Tuning a nanobody against a polymer-forming cytoskeletal protein

The starting design was a nanobody (VHH) of 121 residues, seated against a surface made mostly of loops on a polymer-forming cytoskeletal protein from the FCB group of bacteria.

Target sequence, possibly one domain of the protein: MKTDGNIYRHDITISENTIFQGLVMGSITVAPGVIFELRGSAAMDVVLREGSKLELYGQVGRDVVNRGGMIVHNEGEIKGQVVEDWK

Starting nanobody: EVQLVESGGGLVQPGGSLRLSCAASGFTEGHLFDGWFRQAPGQEREFVAAIVIRLGDKDYSDSAEGRFTISRDNAKNTVYLQMNSLKPEDTGVYFCARDGGPGGVFDMDVWGQGTQVTVSS

Backbone model:
Amino acid sequence: MKTDGNIYRHDITISENTIFQGLVMGSITVAPGVIFELRGSAAMDVVLREGSKLELYGQVGRDVVNRGGMIVHNEGEIKGQVVEDWK
Amino acid sequence: EVQLVESGGGLVQPGGSLRLSCAASGFTEGHLFDGWFRQAPGQEREFVAAIVIRLGDKDYSDSAEGRFTISRDNAKNTVYLQMNSLKPEDTGVYFCARDGGPGGVFDMDVWGQGTQVTVSS
């Protein structure tokens, strides 16, 4: 599982199983089937594509937009809403 | 819907300090970022600092780290940039910006008109 502690000042896509400890000053999209452990921060949305899994320990500054994934663990904070957008 | 007005620029000697203010009027639903950018003549606009409103996280360019501080007064809807230990290379027009688009911090939706900062002997 990849570990990433960098700061990104733009949107990123997580395309492989990742533990993220840094800061994204934008949104994070989790690619289909990818397991994403968020220990750092996303300033905007976290978008879950089909079959993706979110393990949340850090912070989401806006929404978790669920497009076919699952929040499998949540000890973190979502400042906005969990939005179900299955299409 | 929102207007940003910068103030606090001026002429200062090297080693000096300035405090920039960015007052916002109007309403931005879902407003997530305030940021400071600068542009020297003949150069591209460059990132200086940003604050994530809902999270409190702050980030600085390498040149600003340790010398500049971004802060926000929510009651006044105003963001500040405290600039210490100023150098001639800090000279430029400083813009505040708000809200990020798909490009994150570099895709700000709203920009001020800028305030001139000149650091010279």

Residues are numbered sequentially along each chain, without an antibody scheme. In CDR1, L32 lay against the target's M44 and R62, and F33 against its M25, A43 and M44. In CDR2, V52 met target M25 and A43, R54 hydrogen-bonded to the backbone of target G61, and L55 covered target Q59, G61 and K79. Further along, D57 touched target L23 and hydrogen-bonded to target S41. The target's R9 had several binder partners: D59 formed a salt bridge with it, Y60 and V105 made backbone hydrogen bonds, and F47 and F106 rested against it.

All structures, and all verdicts on whether a swap strengthened, weakened or maintained binding, came from computation rather than measurement.

1. The first mutant combined F33V and R54V, and computed binding went down. F33 had covered target M25, A43 and M44, while R54 had bonded to the target's G61 backbone and leaned on its K79. The mutant could not be placed reliably. Valine has neither the reach of a phenyl ring nor a side-chain hydrogen-bond donor, so either swap could have been responsible.

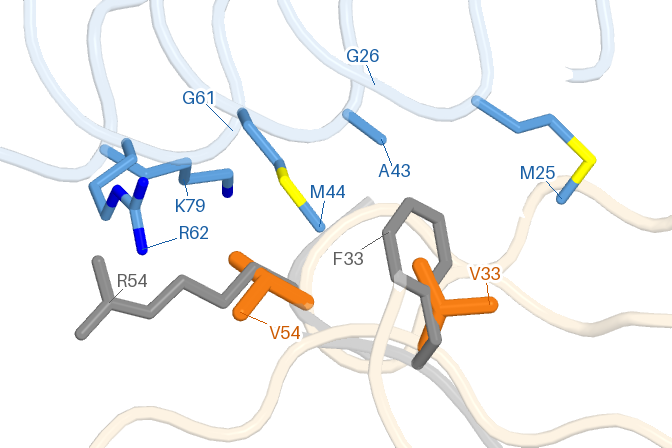
F33V and R54V near target M25, A43, M44, G61 and K79, with old side chains in gray, new ones in orange and target residues in blue. Dashes in these pictures mark polar contacts in a single prediction; a bond that most other predictions lack is treated as absent in the text.

2. With R54E and G101W, computed binding fell. Glutamate could not donate arginine's hydrogen bond to the target's G61 backbone, and tryptophan added bulk where glycine had only grazed target D11 and M44. Both were plausible causes, but no dependable structure emerged to separate them.

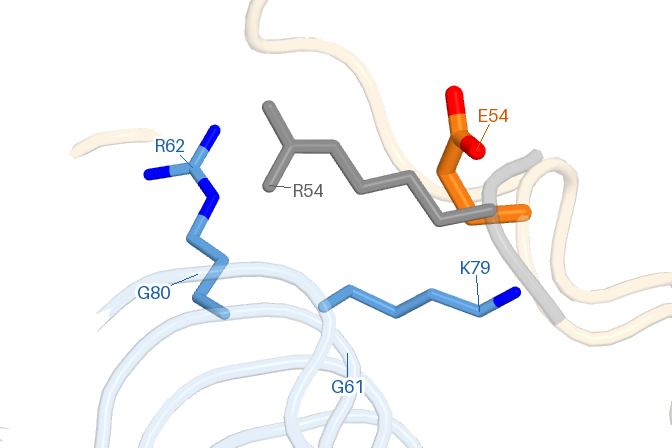
R54E beside target G61, R62 and K79.

3. The CDR3 swaps G100Q and G101D sent computed binding sharply down. Both glycines had brushed target M44, and G101 also target D11, contacts too faint to explain the loss. The mutant's position was uncertain. The loop may have needed glycine's backbone freedom, or the new aspartate may have been repelled by target D11.

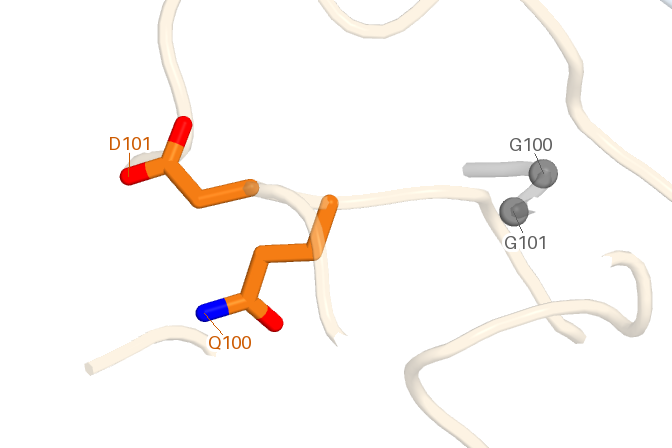
G100Q and G101D laid onto the earlier design's pose, with no target residue near enough to draw.

4. Computed binding dropped steeply when L55T was paired with P102D. L55 had lain across target Q59, G61 and K79, whereas P102 had scarcely reached target D11. With no trustworthy arrangement for the mutant, two explanations remained open: the shorter, more polar threonine may have left that patch uncovered, or aspartate may have loosened CDR3 while bringing like charges together.

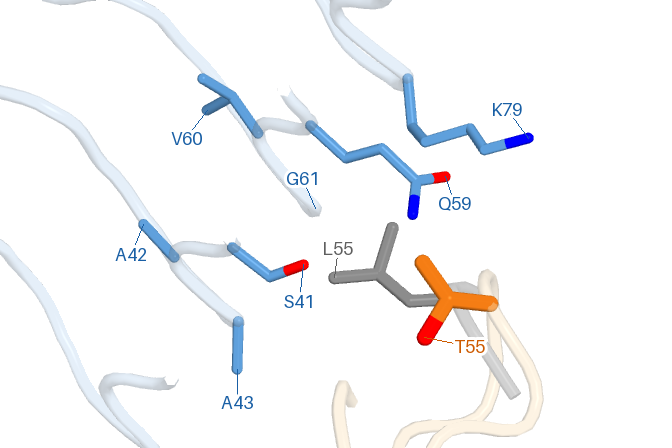
L55T superimposed on the earlier design's pose, near target Q59, G61 and K79.

5. L32Y together with G103T raised computed binding greatly. Tyrosine kept leucine's contacts with target M44 and R62 and added a hydrogen bond to that arginine, suggesting that a ring with a polar tip suited this partly greasy, partly charged site. G103 had skimmed target R9, H10 and D11, but T103 had no lasting partner. Elsewhere, binder F106 gained target M25, while binder V105 lost its backbone bond to target R9 and its packing against target R9 and M25. Neither swap could be credited alone, and both were carried forward in the best design so far.

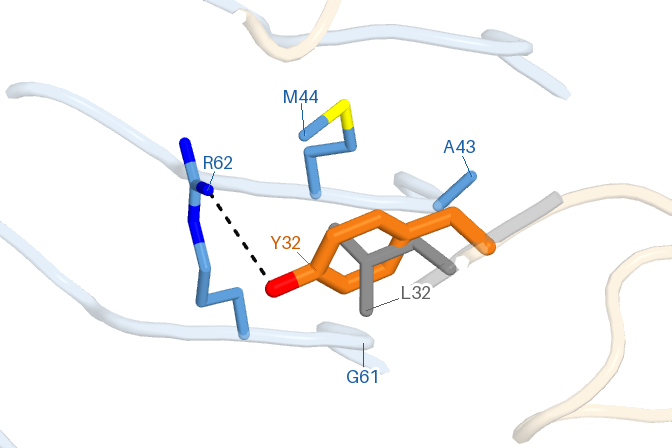
L32Y with target A43, M44, G61 and R62.

6. Adding F33Y and R54S to that design brought computed binding far down. F33 had sat on the nonpolar target residues M25 and A43, where burying a hydroxyl could have been costly. R54 had bonded to the target's G61 backbone. Whether serine could do likewise was unclear from this mutant, which had no convincing placement.

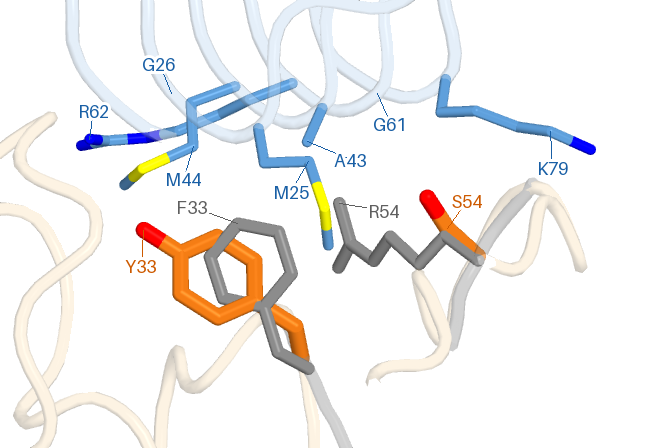
F33Y and R54S among target M25, A43, M44, G61 and K79.

7. The single swap L55A caused a large fall in computed binding. Leucine had spanned target Q59, G61 and K79, and with only a methyl group in its place the nanobody had no well-defined seat. Leucine probably supplied important packing, since even glutamine and lysine offer nonpolar carbon along their side chains.

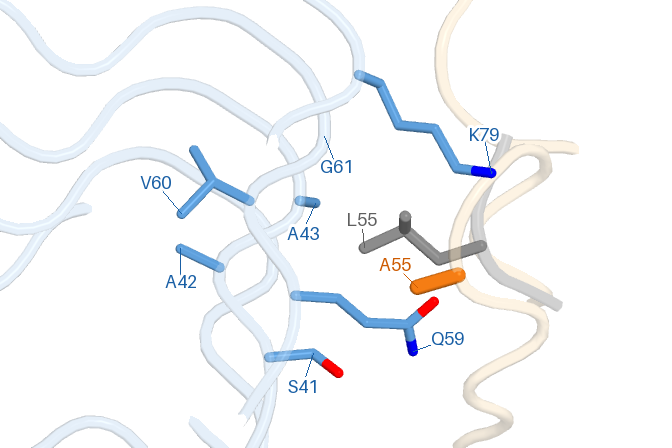
L55A laid onto the earlier design's pose, facing target Q59, G61 and K79.

8. On swapping D59Y, computed binding went down markedly. Aspartate had formed a salt bridge with target R9 while touching target I7 and M25. The mutant could not be positioned with confidence, but tyrosine necessarily removed the negative charge, and its ring may also have crowded the site.

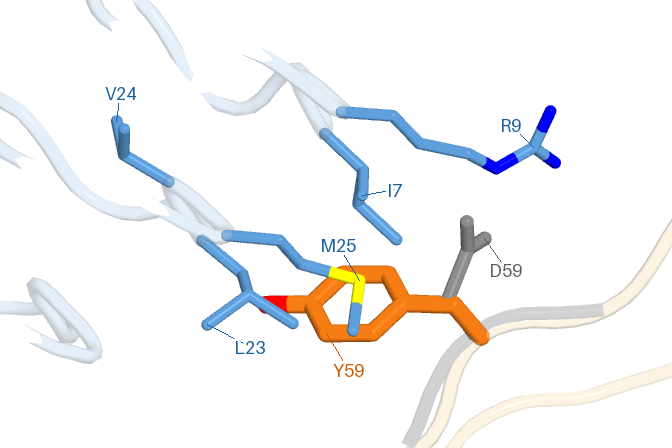
D59Y overlaid on the earlier design's pose, beside target I7, R9 and M25.

9. R54S with V105H left computed binding about level. Serine preserved the hydrogen bond to the target's G61 backbone, suggesting that this bond mattered more than arginine's length or charge. Histidine, like valine, only grazed target D11 and M44, and it also brushed target M25 and G26. The tolerance of serine here cast suspicion on F33Y in mutant 6. Neither swap was kept.

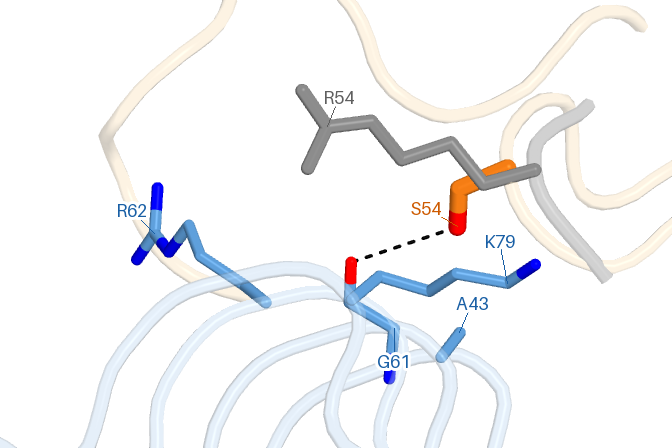
R54S next to target A43, G61, R62 and K79.

10. Computed binding went up with V105T. Threonine made the same faint contacts with target D11 and M44 as valine had, and binder D59 ceased to lean on target M25, so the contacts did not explain the gain. A polar group of similar size may simply have suited the edge of the interface. This mutant became the best design so far, carrying L32Y, G103T and V105T.

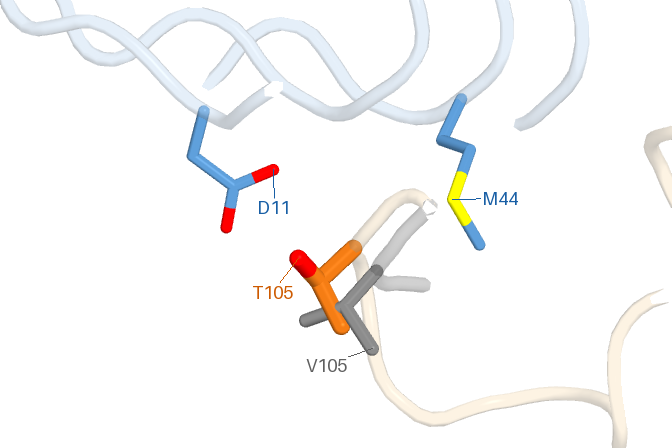
V105T near target D11 and M44.

11. The pair Y32D and V52A lowered computed binding. Aspartate stayed against target M44 and replaced tyrosine's packing on target R62 with a salt bridge, while A52 touched target M25 where valine had touched target A43. Meanwhile, binder R54 lost its bond to the target's G61 backbone and lay close to the like charge of target R62. The new salt bridge apparently did not repay these changes and the smaller packing surface.

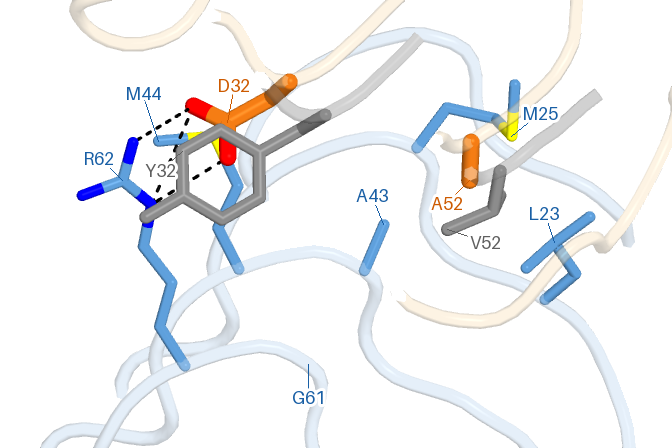
Y32D and V52A with target M25, A43, M44, G61 and R62.

12. For the mutant carrying L55S and T105Y, computed binding plunged. L55 had covered target Q59, G61 and K79, while T105 had only skirted target D11 and M44. No reliable complex was obtained. The result resembled that of L55A, making the small serine a likely cause, although tyrosine may have contributed.

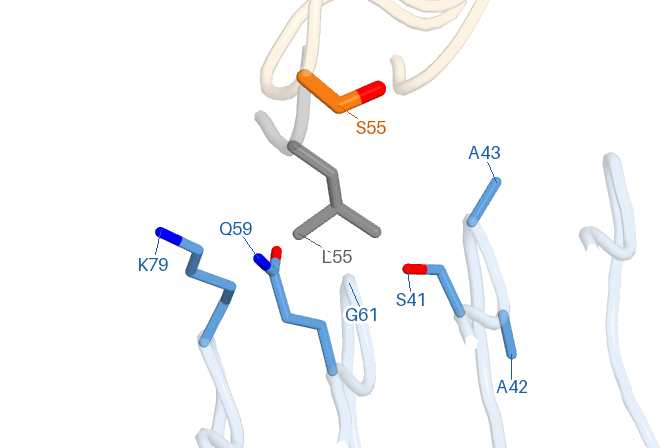
L55S near target A43, Q59, G61 and K79.

13. E29P, in CDR1, took computed binding a long way down. Neither glutamate nor proline held a steady contact with the target, and binder D59 actually regained target M25, so the contacts offered no explanation. Proline restricts the backbone and might have disturbed the loop that presented binder Y32 and F33.

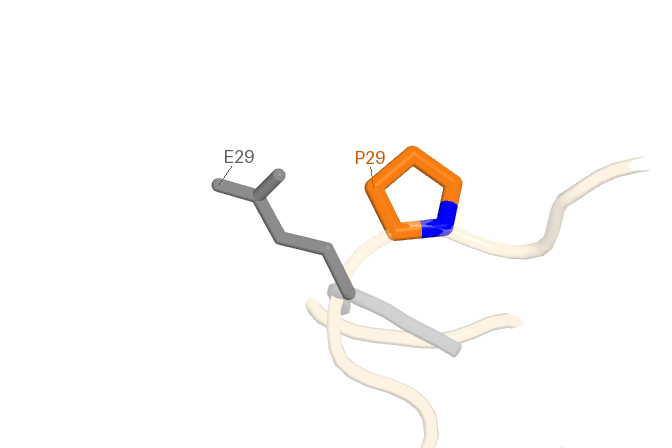
E29P with the old binder laid onto the new pose and no target residue close enough to show.

14. Y32Q reduced computed binding substantially. Tyrosine had rested on both M44 and R62 of the target, whereas glutamine retained only M44. Tyrosine's hydrogen bond to target R62 was no longer evident in the best design so far, so the loss pointed more toward the value of a broad ring lying against the arginine.

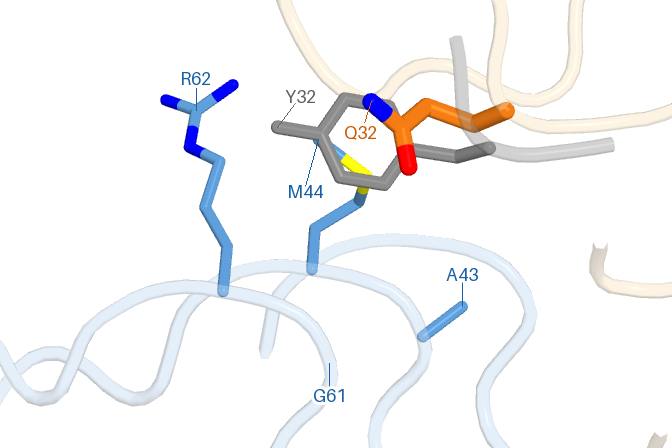
Y32Q alongside target M44 and R62.

15. Computed binding fell heavily with D59W. Aspartate had touched target I7 and paired with target R9, and the tryptophan mutant found no clear placement. As with tyrosine earlier, a large neutral ring seemed a poor substitute for a compact negative charge beside this arginine.

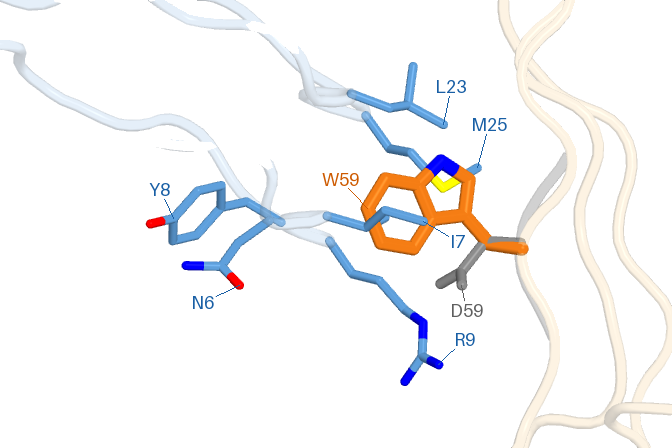
D59W set onto the earlier design's pose, near target I7, R9, L23 and M25.

16. R54T on its own moved computed binding down. Arginine had bonded to the target's G61 backbone and lain against its K79, but threonine made only glancing contact with target A43, G61 and K79. Serine had kept the bond in mutant 9, so having a hydroxyl was apparently not enough. Threonine's branch may have held it in an unsuitable orientation.

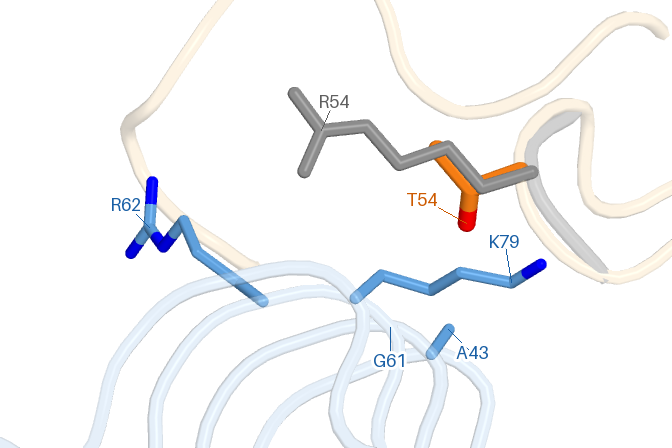
R54T facing target A43, G61, R62 and K79.

17. When D57I and F106L were made together, computed binding declined. Isoleucine kept aspartate's contact with target L23 but lost the hydrogen bond to target S41. Leucine settled against target D11, giving up phenylalanine's contacts with target R9 and M25, although binder D59 touched that methionine again. Either the missing bond or the missing ring could have accounted for the decline.

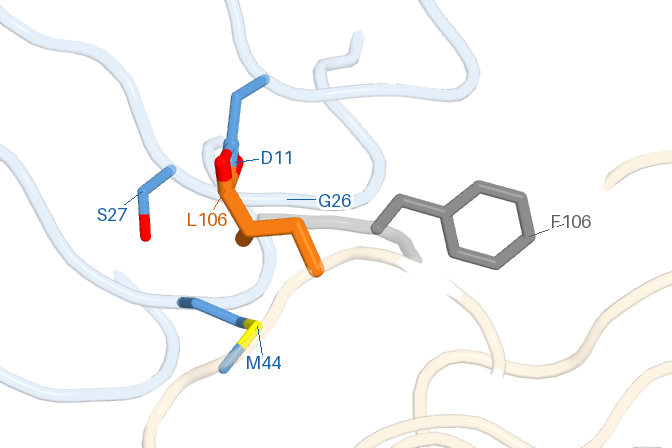
F106L with the old binder laid onto the new pose, near target D11, G26, S27 and M44.

18. T105Y, now tested alone, brought computed binding down. Tyrosine pressed against target D11, where threonine had only lightly met target D11 and M44. The closer contact brought no benefit, perhaps because the ring screened a charged group from water. The fall was smaller than in mutant 12, consistent with an additional cost from L55S there.

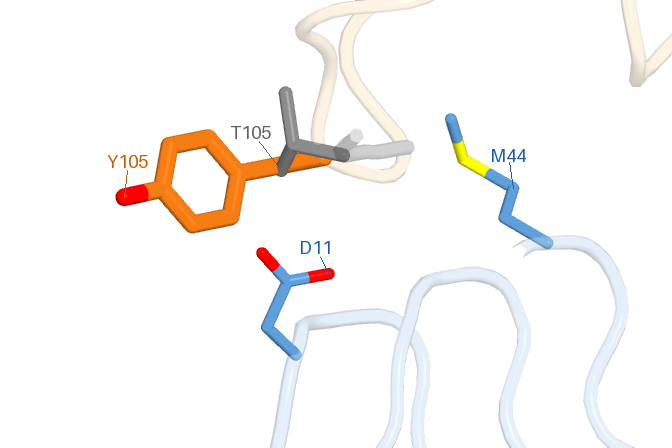
T105Y beside target D11 and M44.

19. With A50Y and L55Y, computed binding went down by a wide margin. A50 had been sitting against target M25, and L55 against target Q59, G61 and K79. The mutant's arrangement remained unresolved. Both positions already met the target, so there may have been too little room for tyrosine at one or both.

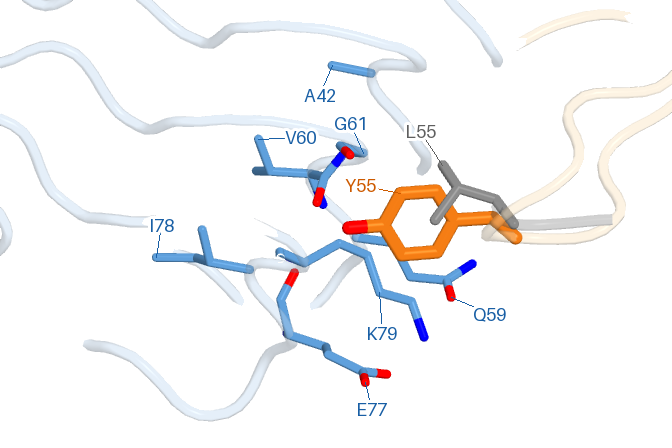
L55Y placed onto the earlier design's pose, among target Q59, G61, E77 and K79.

The best design overall was mutant 10, which differed from the start by L32Y, G103T and V105T. Its computed binding was far above that of the starting nanobody, and its interface was predicted with moderate confidence.

Final sequence: EVQLVESGGGLVQPGGSLRLSCAASGFTEGHYFDGWFRQAPGQEREFVAAIVIRLGDKDYSDSAEGRFTISRDNAKNTVYLQMNSLKPEDTGVYFCARDGGPTGTFDMDVWGQGTQVTVSS

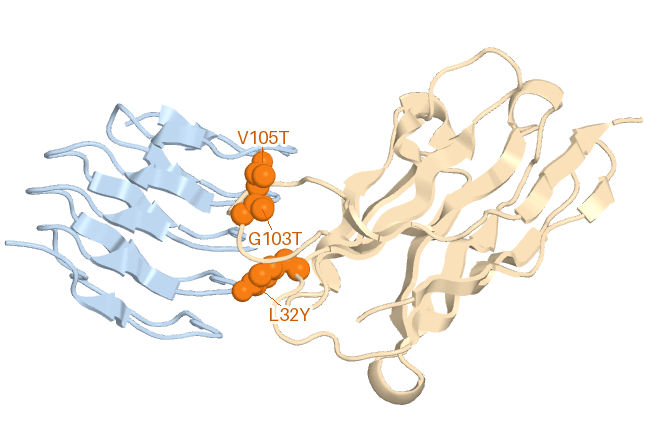
The whole final complex, with the target in pale blue, the binder in pale orange and the side chains that differ from the start as orange spheres.

Against this target, the predictions favored nonpolar side chains of well-matched size, supported by a few specific polar contacts. Binder position 32 did best with tyrosine across target M44 and R62. Position 55 favored leucine over target Q59, G61 and K79, with every smaller or larger replacement faring badly, though only alanine was tested alone. Position 59 favored aspartate paired with target R9, which binder F47, Y60 and F106 also held. Position 54 appeared to need a donor able to reach the target's G61 backbone, as arginine and serine did. At the rim, position 105 favored a small polar threonine over valine or tyrosine. Paired swaps gave weaker support for keeping binder F33, A50, V52 and F106 around target M25 and A43, and binder D57 bonded to target S41.

The predictions argued against shrinking binder L55, replacing binder D59 with an aromatic ring, or trading the ring at position 32 for a smaller polar side chain. They also disfavored proline at binder position 29 and the joint replacement of the glycines at 100 and 101, even though those residues made little or no contact with the target.